A tyrosine on a helix near the N terminus is the landmark of this site, on a leucine rich repeat variant from Lentzea. Nonpolar side chains surround it, with acidic ones at the edges. The binder is a 92-residue minibinder that faces the site with three helices.

Target sequence: MQEPEETAAYFRLVCEDEVVHPDVLVAENPATSPVALFRLAAHEERAVRLALAHRADLPAKAYERLLGDSDPEVVRVAARRAHGKRFP

Starting binder: MSEEERRRLRNRIIRLARRVIRRVIREERMSSSQMRAGMDLARELWRRYRGDREKFLFAFYIHHLRLFYRMTKDPELKKILKRLAELLEAVR

Predicted structure:
């Protein structure tokens, strides 16, 4: 039976000394599905979109959405992650 | 009691609650549906109390103290959870 992708996020929220939007914790979870990642890329909370931008391994559609984000830091981080394998 | 003193006490009670909750979770299993319900509650509380961290924390931890009070079979943990819920209510 598949684990809910929110299990690790839940334990971080309940047991650790942090106050963040719960979907930040979902965005940070390595097990979060590609469909959920794409949906989170349109999230109203900047912190959620920024957490996604820091991932090394987003689906292409999620990167495309983040590269068009209104927040310049989200765009900058997403661009760095999307092209992080480039040589100078 | 000043608002700042109340906030500090509330935060201390929440830190103690986290330690006791970690103990309960080690001894009892949470179901996937319980964890999902907790995340949904957190999303609703974030929406309701946007910008008011203290109201978010109070509502979230009061809920979980009561949940874990019902869940644990350890009478010492039950006493501690009940006391923590009473203390948190008192400094709301």
């Amino acid at each position: 039976m598949q684990e809910p992708e929110e299990t690790a996020a839940y334990f971080r929220l309940v047991c650790e000394d942090e106050v963040v939007h719960p979907d930040v914790l979902v965005a940070e979870n390595p097990a979060t599905s590609p469909v959920a990642l794409f949906r989170l890329a349109a999230h109203e909370e900047r912190a959620v979109r920024l957490a996604l931008a820091h991932r090394a391994d987003l689906p292409a559609k999620a990167y495309e959405r983040l590269l068009g984000d209104s927040d310049p830091e989200v765009v900058r981080v997403a661009a760095r992650r999307a092209h992080g394998k480039r040589f100078p | 009691m000043s608002e700042e003193e109340r906030r500090r006490l509330r935060n201390r009670i929440i830190r103690l609650a986290r330690r006791v909750i970690r103990r309960v979770i080690r001894e009892e299993r949470m179901s996937s549906s319980q964890m999902r319900a907790g995340m949904d509650l957190a999303r609703e509380l974030w929406r309701r109390y946007r910008g008011d961290r203290e109201k978010f924390l109070f509502a979230f931890y009061i809920h979980h103290l009561r949940l874990f009070y019902r869940m644990t079979k350890d009478p010492e943990l039950k006493k501690i959870l009940k006391r923590l819920a009473e203390l948190l209510e008192a400094v709301r």

All structures and binding effects described here come from computation, not from experiment. Each variant is made from the running best, initially the starting binder, and compared with it. Residues belong to the binder unless marked as the target's.

Problem: What does H63->G, in helix 3, do to binding?

Solution: The variant is a far poorer predicted binder and is dropped. H63 has no steady contact with the target, yet without it no reliable complex emerges. Contacts do not explain this; flexible glycine may destabilize the helix.

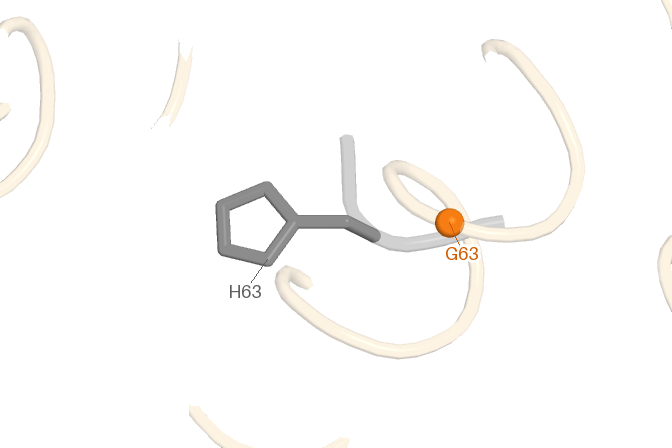
H63->G, with no target residue near enough to draw; close-ups show old side chains in gray, new ones in orange and target residues in blue. Here and below, any dashes link polar atoms that lie close in one sampled model; the text counts only contacts that most of the models share.

Problem: How does R43->L, in helix 2, fare?

Solution: It is expected to reduce affinity sharply and is discarded. R43 forms salt bridges with target E6 and D23 and rests against target P22. Leucine cannot pair with these acids, which may be why the variant has no dependable binding pose.

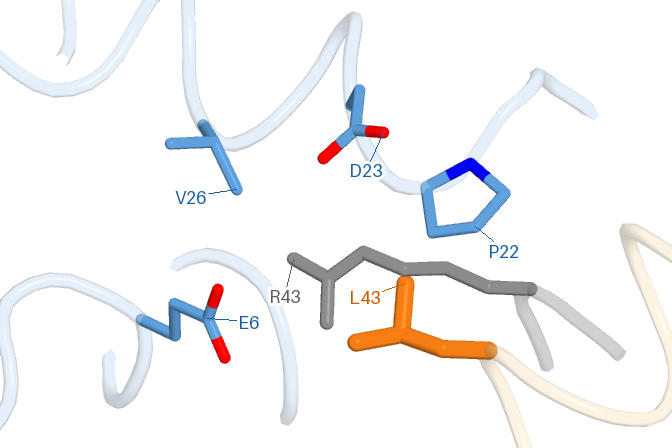
R43->L laid onto the earlier design's pose, near target E6, P22 and D23.

Problem: What follows from combining R18->V in helix 1, A42->S in helix 2, and F60->V and Y61->M in helix 3?

Solution: The result is a much poorer predicted binder, and none of it is kept. Beforehand, R18 pairs with target D17, A42 touches target P22, F60 covers target L13 and V14, and Y61 hydrogen-bonds to their backbone. The replacements give up charge, bulk and a hydroxyl together. The variant cannot be placed with confidence, and no single mutation can be blamed.

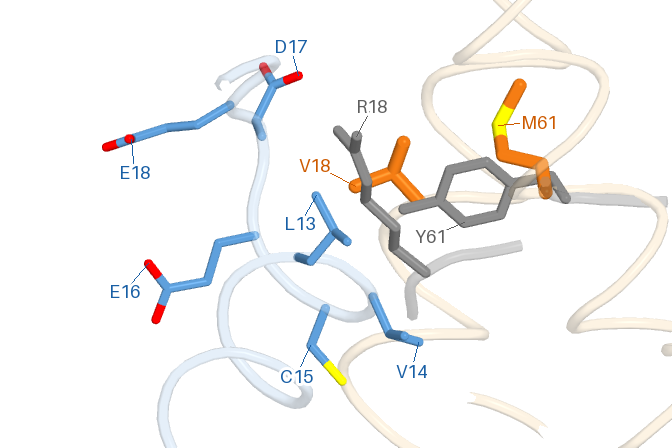
R18->V and Y61->M laid onto the earlier design's pose, beside target L13 through E18.

Problem: What about I25->H in helix 1, A42->L in helix 2, and L57->F and Y61->V in helix 3?

Solution: Together they are expected to reduce affinity greatly, so the starting binder stands. Histidine brings polarity where I25 meets target F11, and valine cannot make the hydrogen bonds of Y61. Larger residues at 42 and 57 might crowd target P22 and V19. With the complex so uncertain, these remain possibilities.

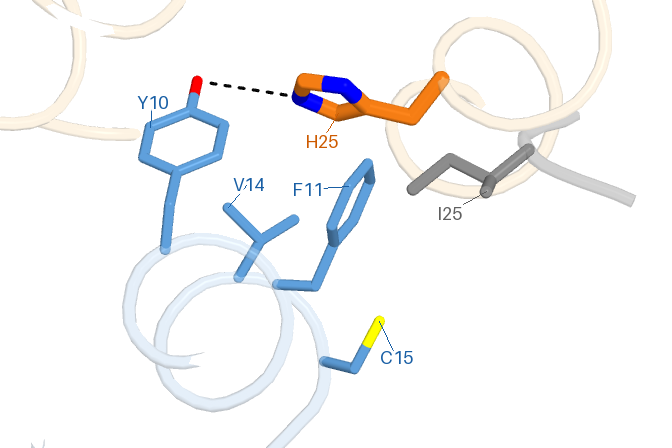
I25->H near target Y10, F11, V14 and C15.

Problem: How does I25->M alone compare?

Solution: This variant is a better predicted binder and becomes the running best. I25 touches target F11, while M25 reaches both F11 and C15 of the target. A longer, flexible nonpolar chain seems to fit this greasy patch more fully. Elsewhere, R53 gains a salt bridge with target D17.

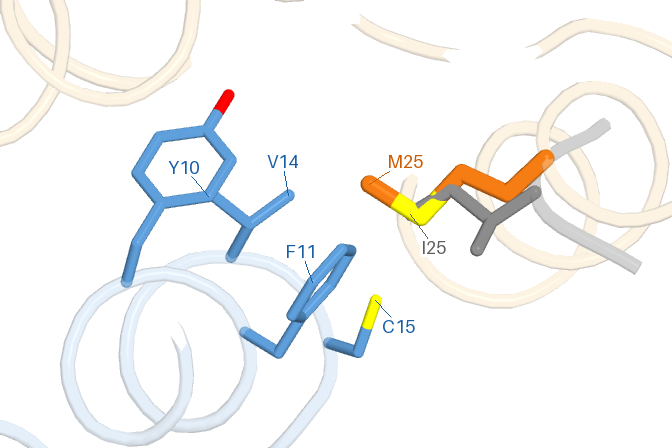
I25->M beside target Y10, F11, V14 and C15.

Problem: What is the effect of R22->V in helix 1, G38->K in helix 2, and R53->W and F68->V in helix 3?

Solution: The set is expected to reduce affinity severely and is abandoned. Valine cannot replace the hydrogen bond from R22 to the backbone of target C15, nor tryptophan the salt bridge from R53 to target D17. G38 and F68 only graze target Y10, though lysine at 38 might crowd it. No trustworthy pose is found, and the causes cannot be separated.

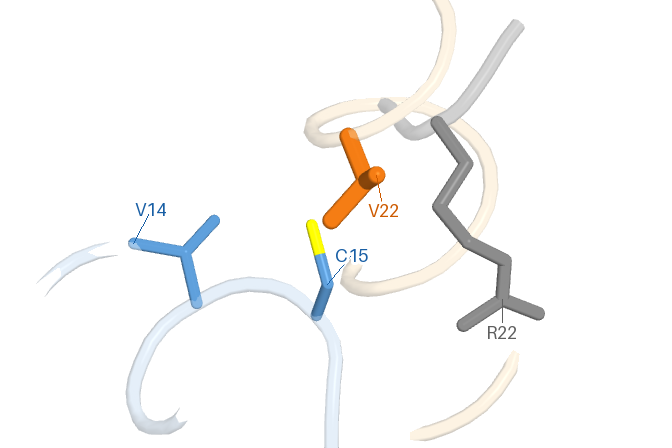
R22->V laid onto the earlier design's pose, near target V14 and C15.

Problem: What happens with M35->V, in helix 2?

Solution: The mutation is expected to enhance affinity and is carried forward. M35 lies against target T7, Y10 and F11, whereas V35 meets target E6 and Y10. M25 now reaches target Y10 and W46 settles against target P22, although R53 loses its salt bridge and H64 leaves target V14. The smaller side chain may let its neighbours seat better, but the mixed contacts give no clear explanation.

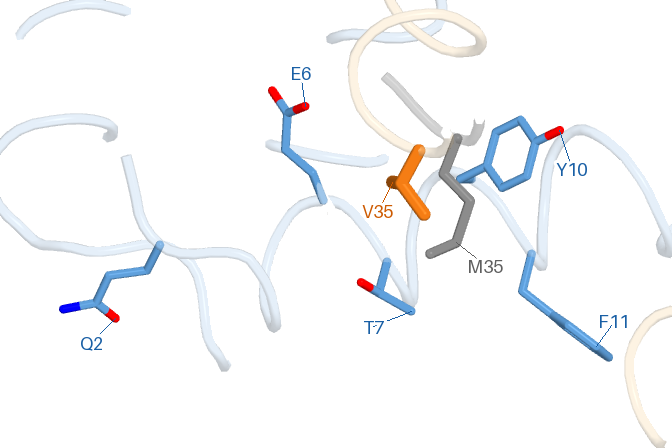
M35->V among target E6, T7, Y10 and F11.

Problem: How does M39->L, also in helix 2, turn out?

Solution: It gives a far poorer predicted binder and is not kept. M39 spans target E6, A9, Y10 and P22, and leucine reaches all but the proline. R43 and W46 also lose their packing on that proline, and V35 leaves target E6. Methionine's unbranched length probably bridges the target's helices in a way that leucine cannot.

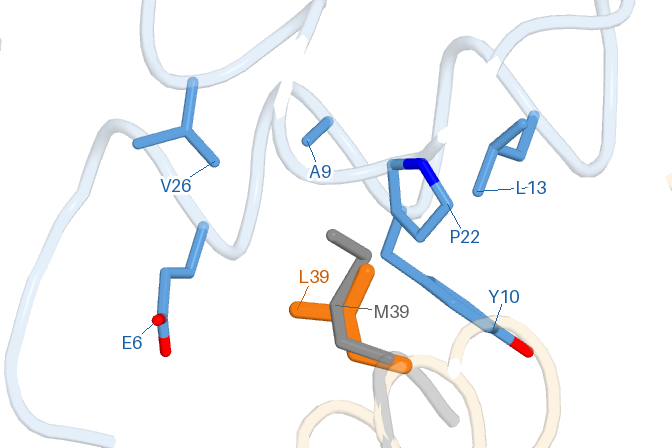
M39->L amid target E6, A9, Y10 and P22.

Problem: What comes of M25->E in helix 1, R36->K in helix 2, and F60->Y and Y61->M in helix 3?

Solution: A large reduction in affinity is expected, and the running best stays. E25 puts a charge against target F11 and loses target Y10. M61 merely brushes target V14, without the backbone hydrogen bond that Y61 makes. Y60 keeps the contacts of F60, and neither residue at 36 engages the target steadily. New contacts from S32, F56 and H64 do not compensate. Positions 25 and 61 are the likeliest causes, though neither mutation is isolated.

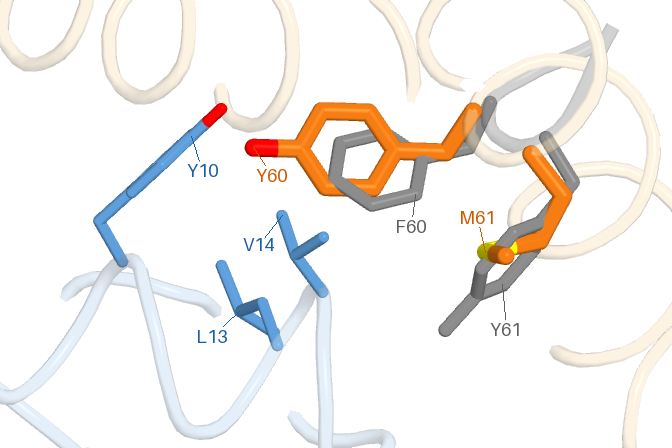
F60->Y and Y61->M near target Y10, L13 and V14.

Problem: What does R18->L do in helix 1?

Solution: The variant is a much poorer predicted binder and is set aside. R18 lies along target C15, E16 and D17 and forms a salt bridge with the last. Leucine still touches target C15 and D17 but offers the acid no polar partner, a plausible reason for the loss. Target V14 also loses contact with I21 while gaining H64.

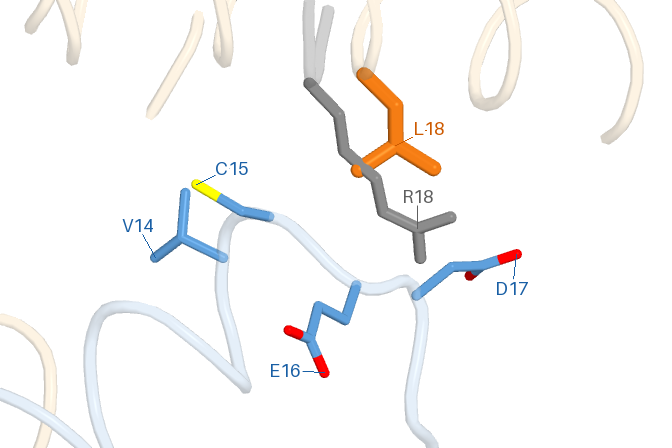
R18->L beside target C15, E16 and D17.

Problem: How does F56->Y, in helix 3, compare?

Solution: It makes a better predicted binder, which takes over as the running best. F56 has no steady target contact, whereas Y56 packs against target V19, and R36 picks up target Q2. The added hydroxyl may favor a ring position closer to the target's loop.

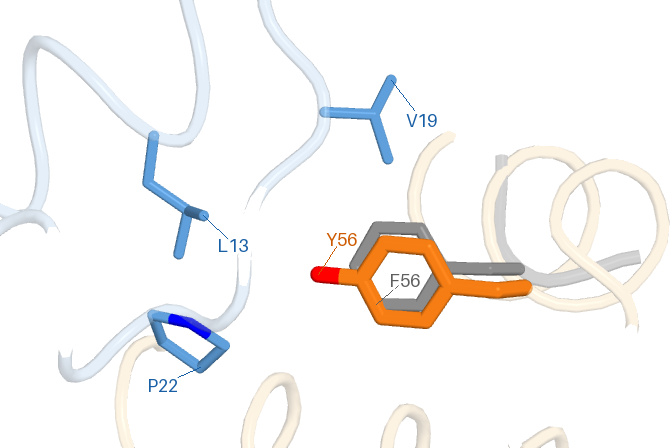
F56->Y near target L13, V19 and P22.

Problem: What is the outcome of Q34->A, in helix 2?

Solution: Predicted affinity is about unchanged, so the mutation is not adopted. Neither side chain steadily touches the target, and alanine suits a helix. R36 loses target Q2 at no evident cost.

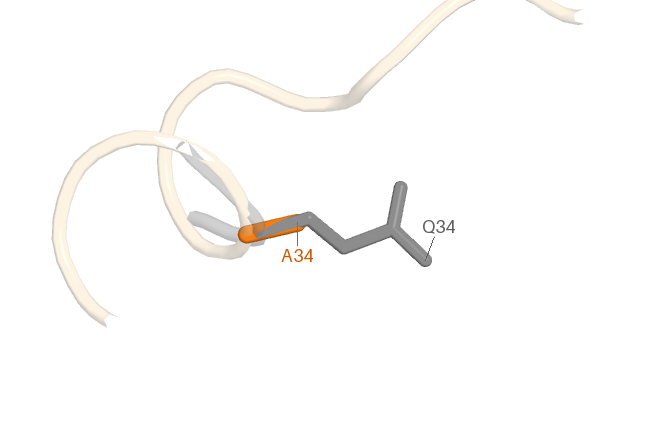
Q34->A, with no target residue close enough to be drawn.

Problem: How does L57->F, in helix 3, fare by itself?

Solution: It is expected to reduce affinity and is left behind. Both side chains rest on target V19. With the ring present, S32 and V35 gain target P4, but R18, R22 and R36 lose target E16, F11 and Q2, respectively. The extra bulk may nudge the binder into a less favorable position.

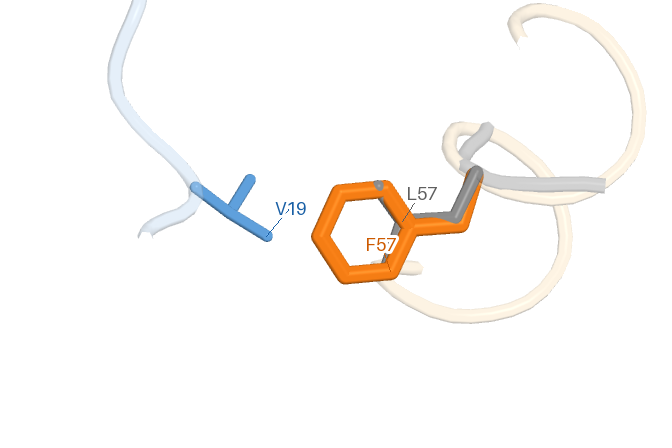
L57->F next to target V19.

Problem: What does R50->K do in the loop after helix 2?

Solution: The variant is a comparable predicted binder, and the running best is retained. R50 forms salt bridges with target E44 and E45, and lysine keeps only the latter. R36 again loses target Q2. These peripheral contacts appear to add little.

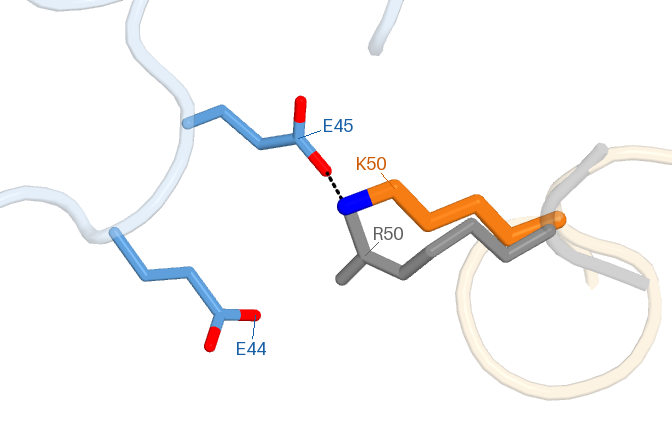
R50->K near target E44 and E45.

Problem: What about D40->E, in helix 2?

Solution: Affinity is expected to stay much the same, and the mutation is not kept. D40 skims target Q2, while E40 makes no steady contact. R43 gains packing against target D23, and R50 loses its salt bridges altogether, again suggesting that they are dispensable.

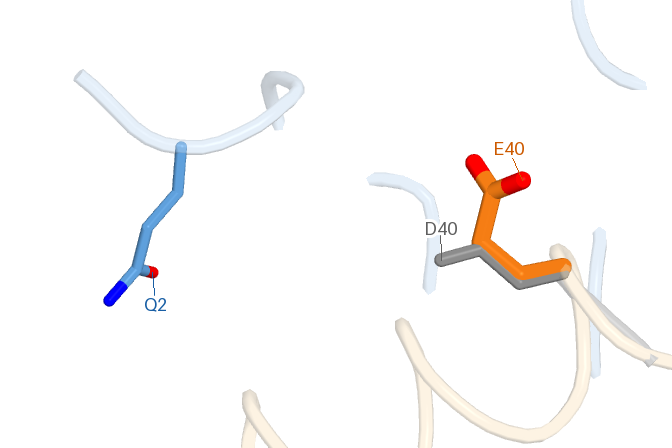
D40->E near target Q2.

Problem: What results from R15->Y and R26->S in helix 1, with R36->W and D40->N in helix 2?

Solution: This is neither a better nor a poorer predicted binder, so the running best holds. The old residues touch or graze target D17, F11 and Q2, and none of the new ones makes steady contact. M25 also loses target V14. Tolerance of such different chemistry suggests that these positions lie on the rim.

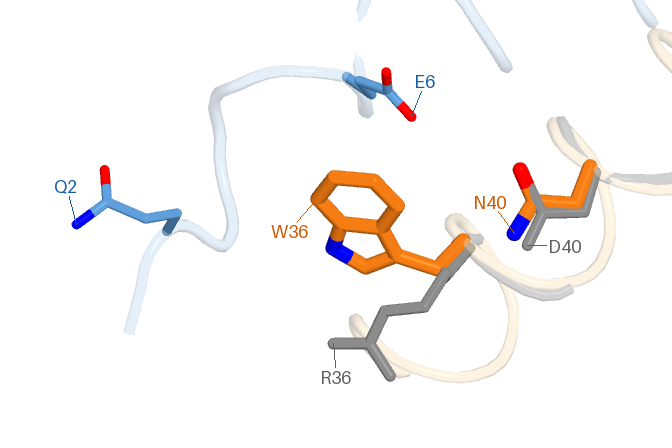
R36->W and D40->N near target Q2 and E6.

Problem: What is the effect of R18->Q and I21->M in helix 1, S32->A in helix 2, and F60->L in helix 3?

Solution: The combination is expected to enhance affinity and becomes the running best. Q18 trades the salt bridge with target D17 for a hydrogen bond, remaining a polar partner as leucine could not. M21 keeps target V14, A32 newly touches target P4, and L60 withdraws to a glancing contact with target L13. Meanwhile A42 gains target L13, H64 gains target V14, and V35 shifts from target Y10 to P4, while M25 and R36 lose target V14 and Q2. The interface seems to repack, and no single mutation can be credited.

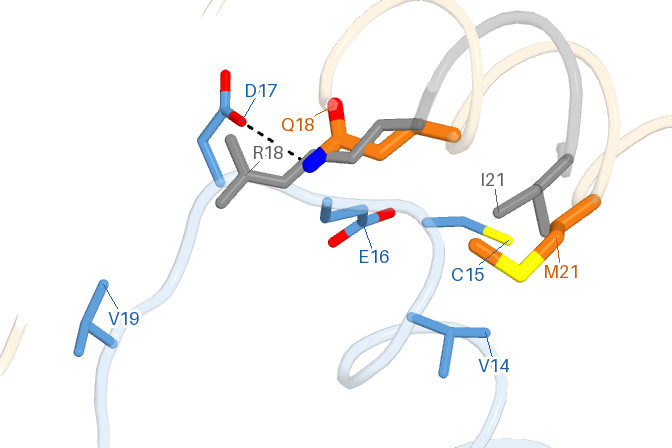
R18->Q and I21->M beside target V14, C15, E16, D17 and V19.

This variant is the best overall and a far better predicted binder than the start, with a confidently modelled interface. It carries R18->Q, I21->M, I25->M, S32->A, M35->V, F56->Y and F60->L.

Final binder: MSEEERRRLRNRIIRLAQRVMRRVMREERMSASQVRAGMDLARELWRRYRGDREKYLFALYIHHLRLFYRMTKDPELKKILKRLAELLEAVR

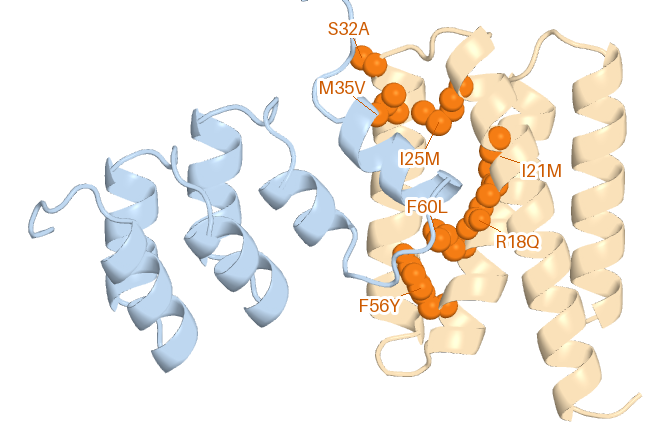
The whole final complex, with the target in pale blue, the binder in pale orange and side chains that differ from the start as orange spheres.

The predictions favor a well-fitted nonpolar core around target Y10, F11, V14 and P22. Flexible methionines suit positions 25 and 39, and compact valine suits 35. M21 and M30 extend the packing, H64 hydrogen-bonds to target Y10, and W46 covers target V19 through P22. Leucine is preferred to phenylalanine at 57. Tyrosine is preferred at 56, although its contact with target V19 is not evident in the final complex.

Around that core, the predictions favor polar partners: arginine at 43 for target E6 and D23, and glutamine or arginine at 18 for target D17. R22 and Y61 hydrogen-bond to the target's backbone and look worth keeping, though they are only ever changed in groups. Positions 15, 26, 34, 36, 40 and 50 tolerate the substitutions tried. The changes to avoid are leucine at 18, 39 or 43, glycine at 63, extra bulk at 57 and, less certainly, polar or charged side chains at 25.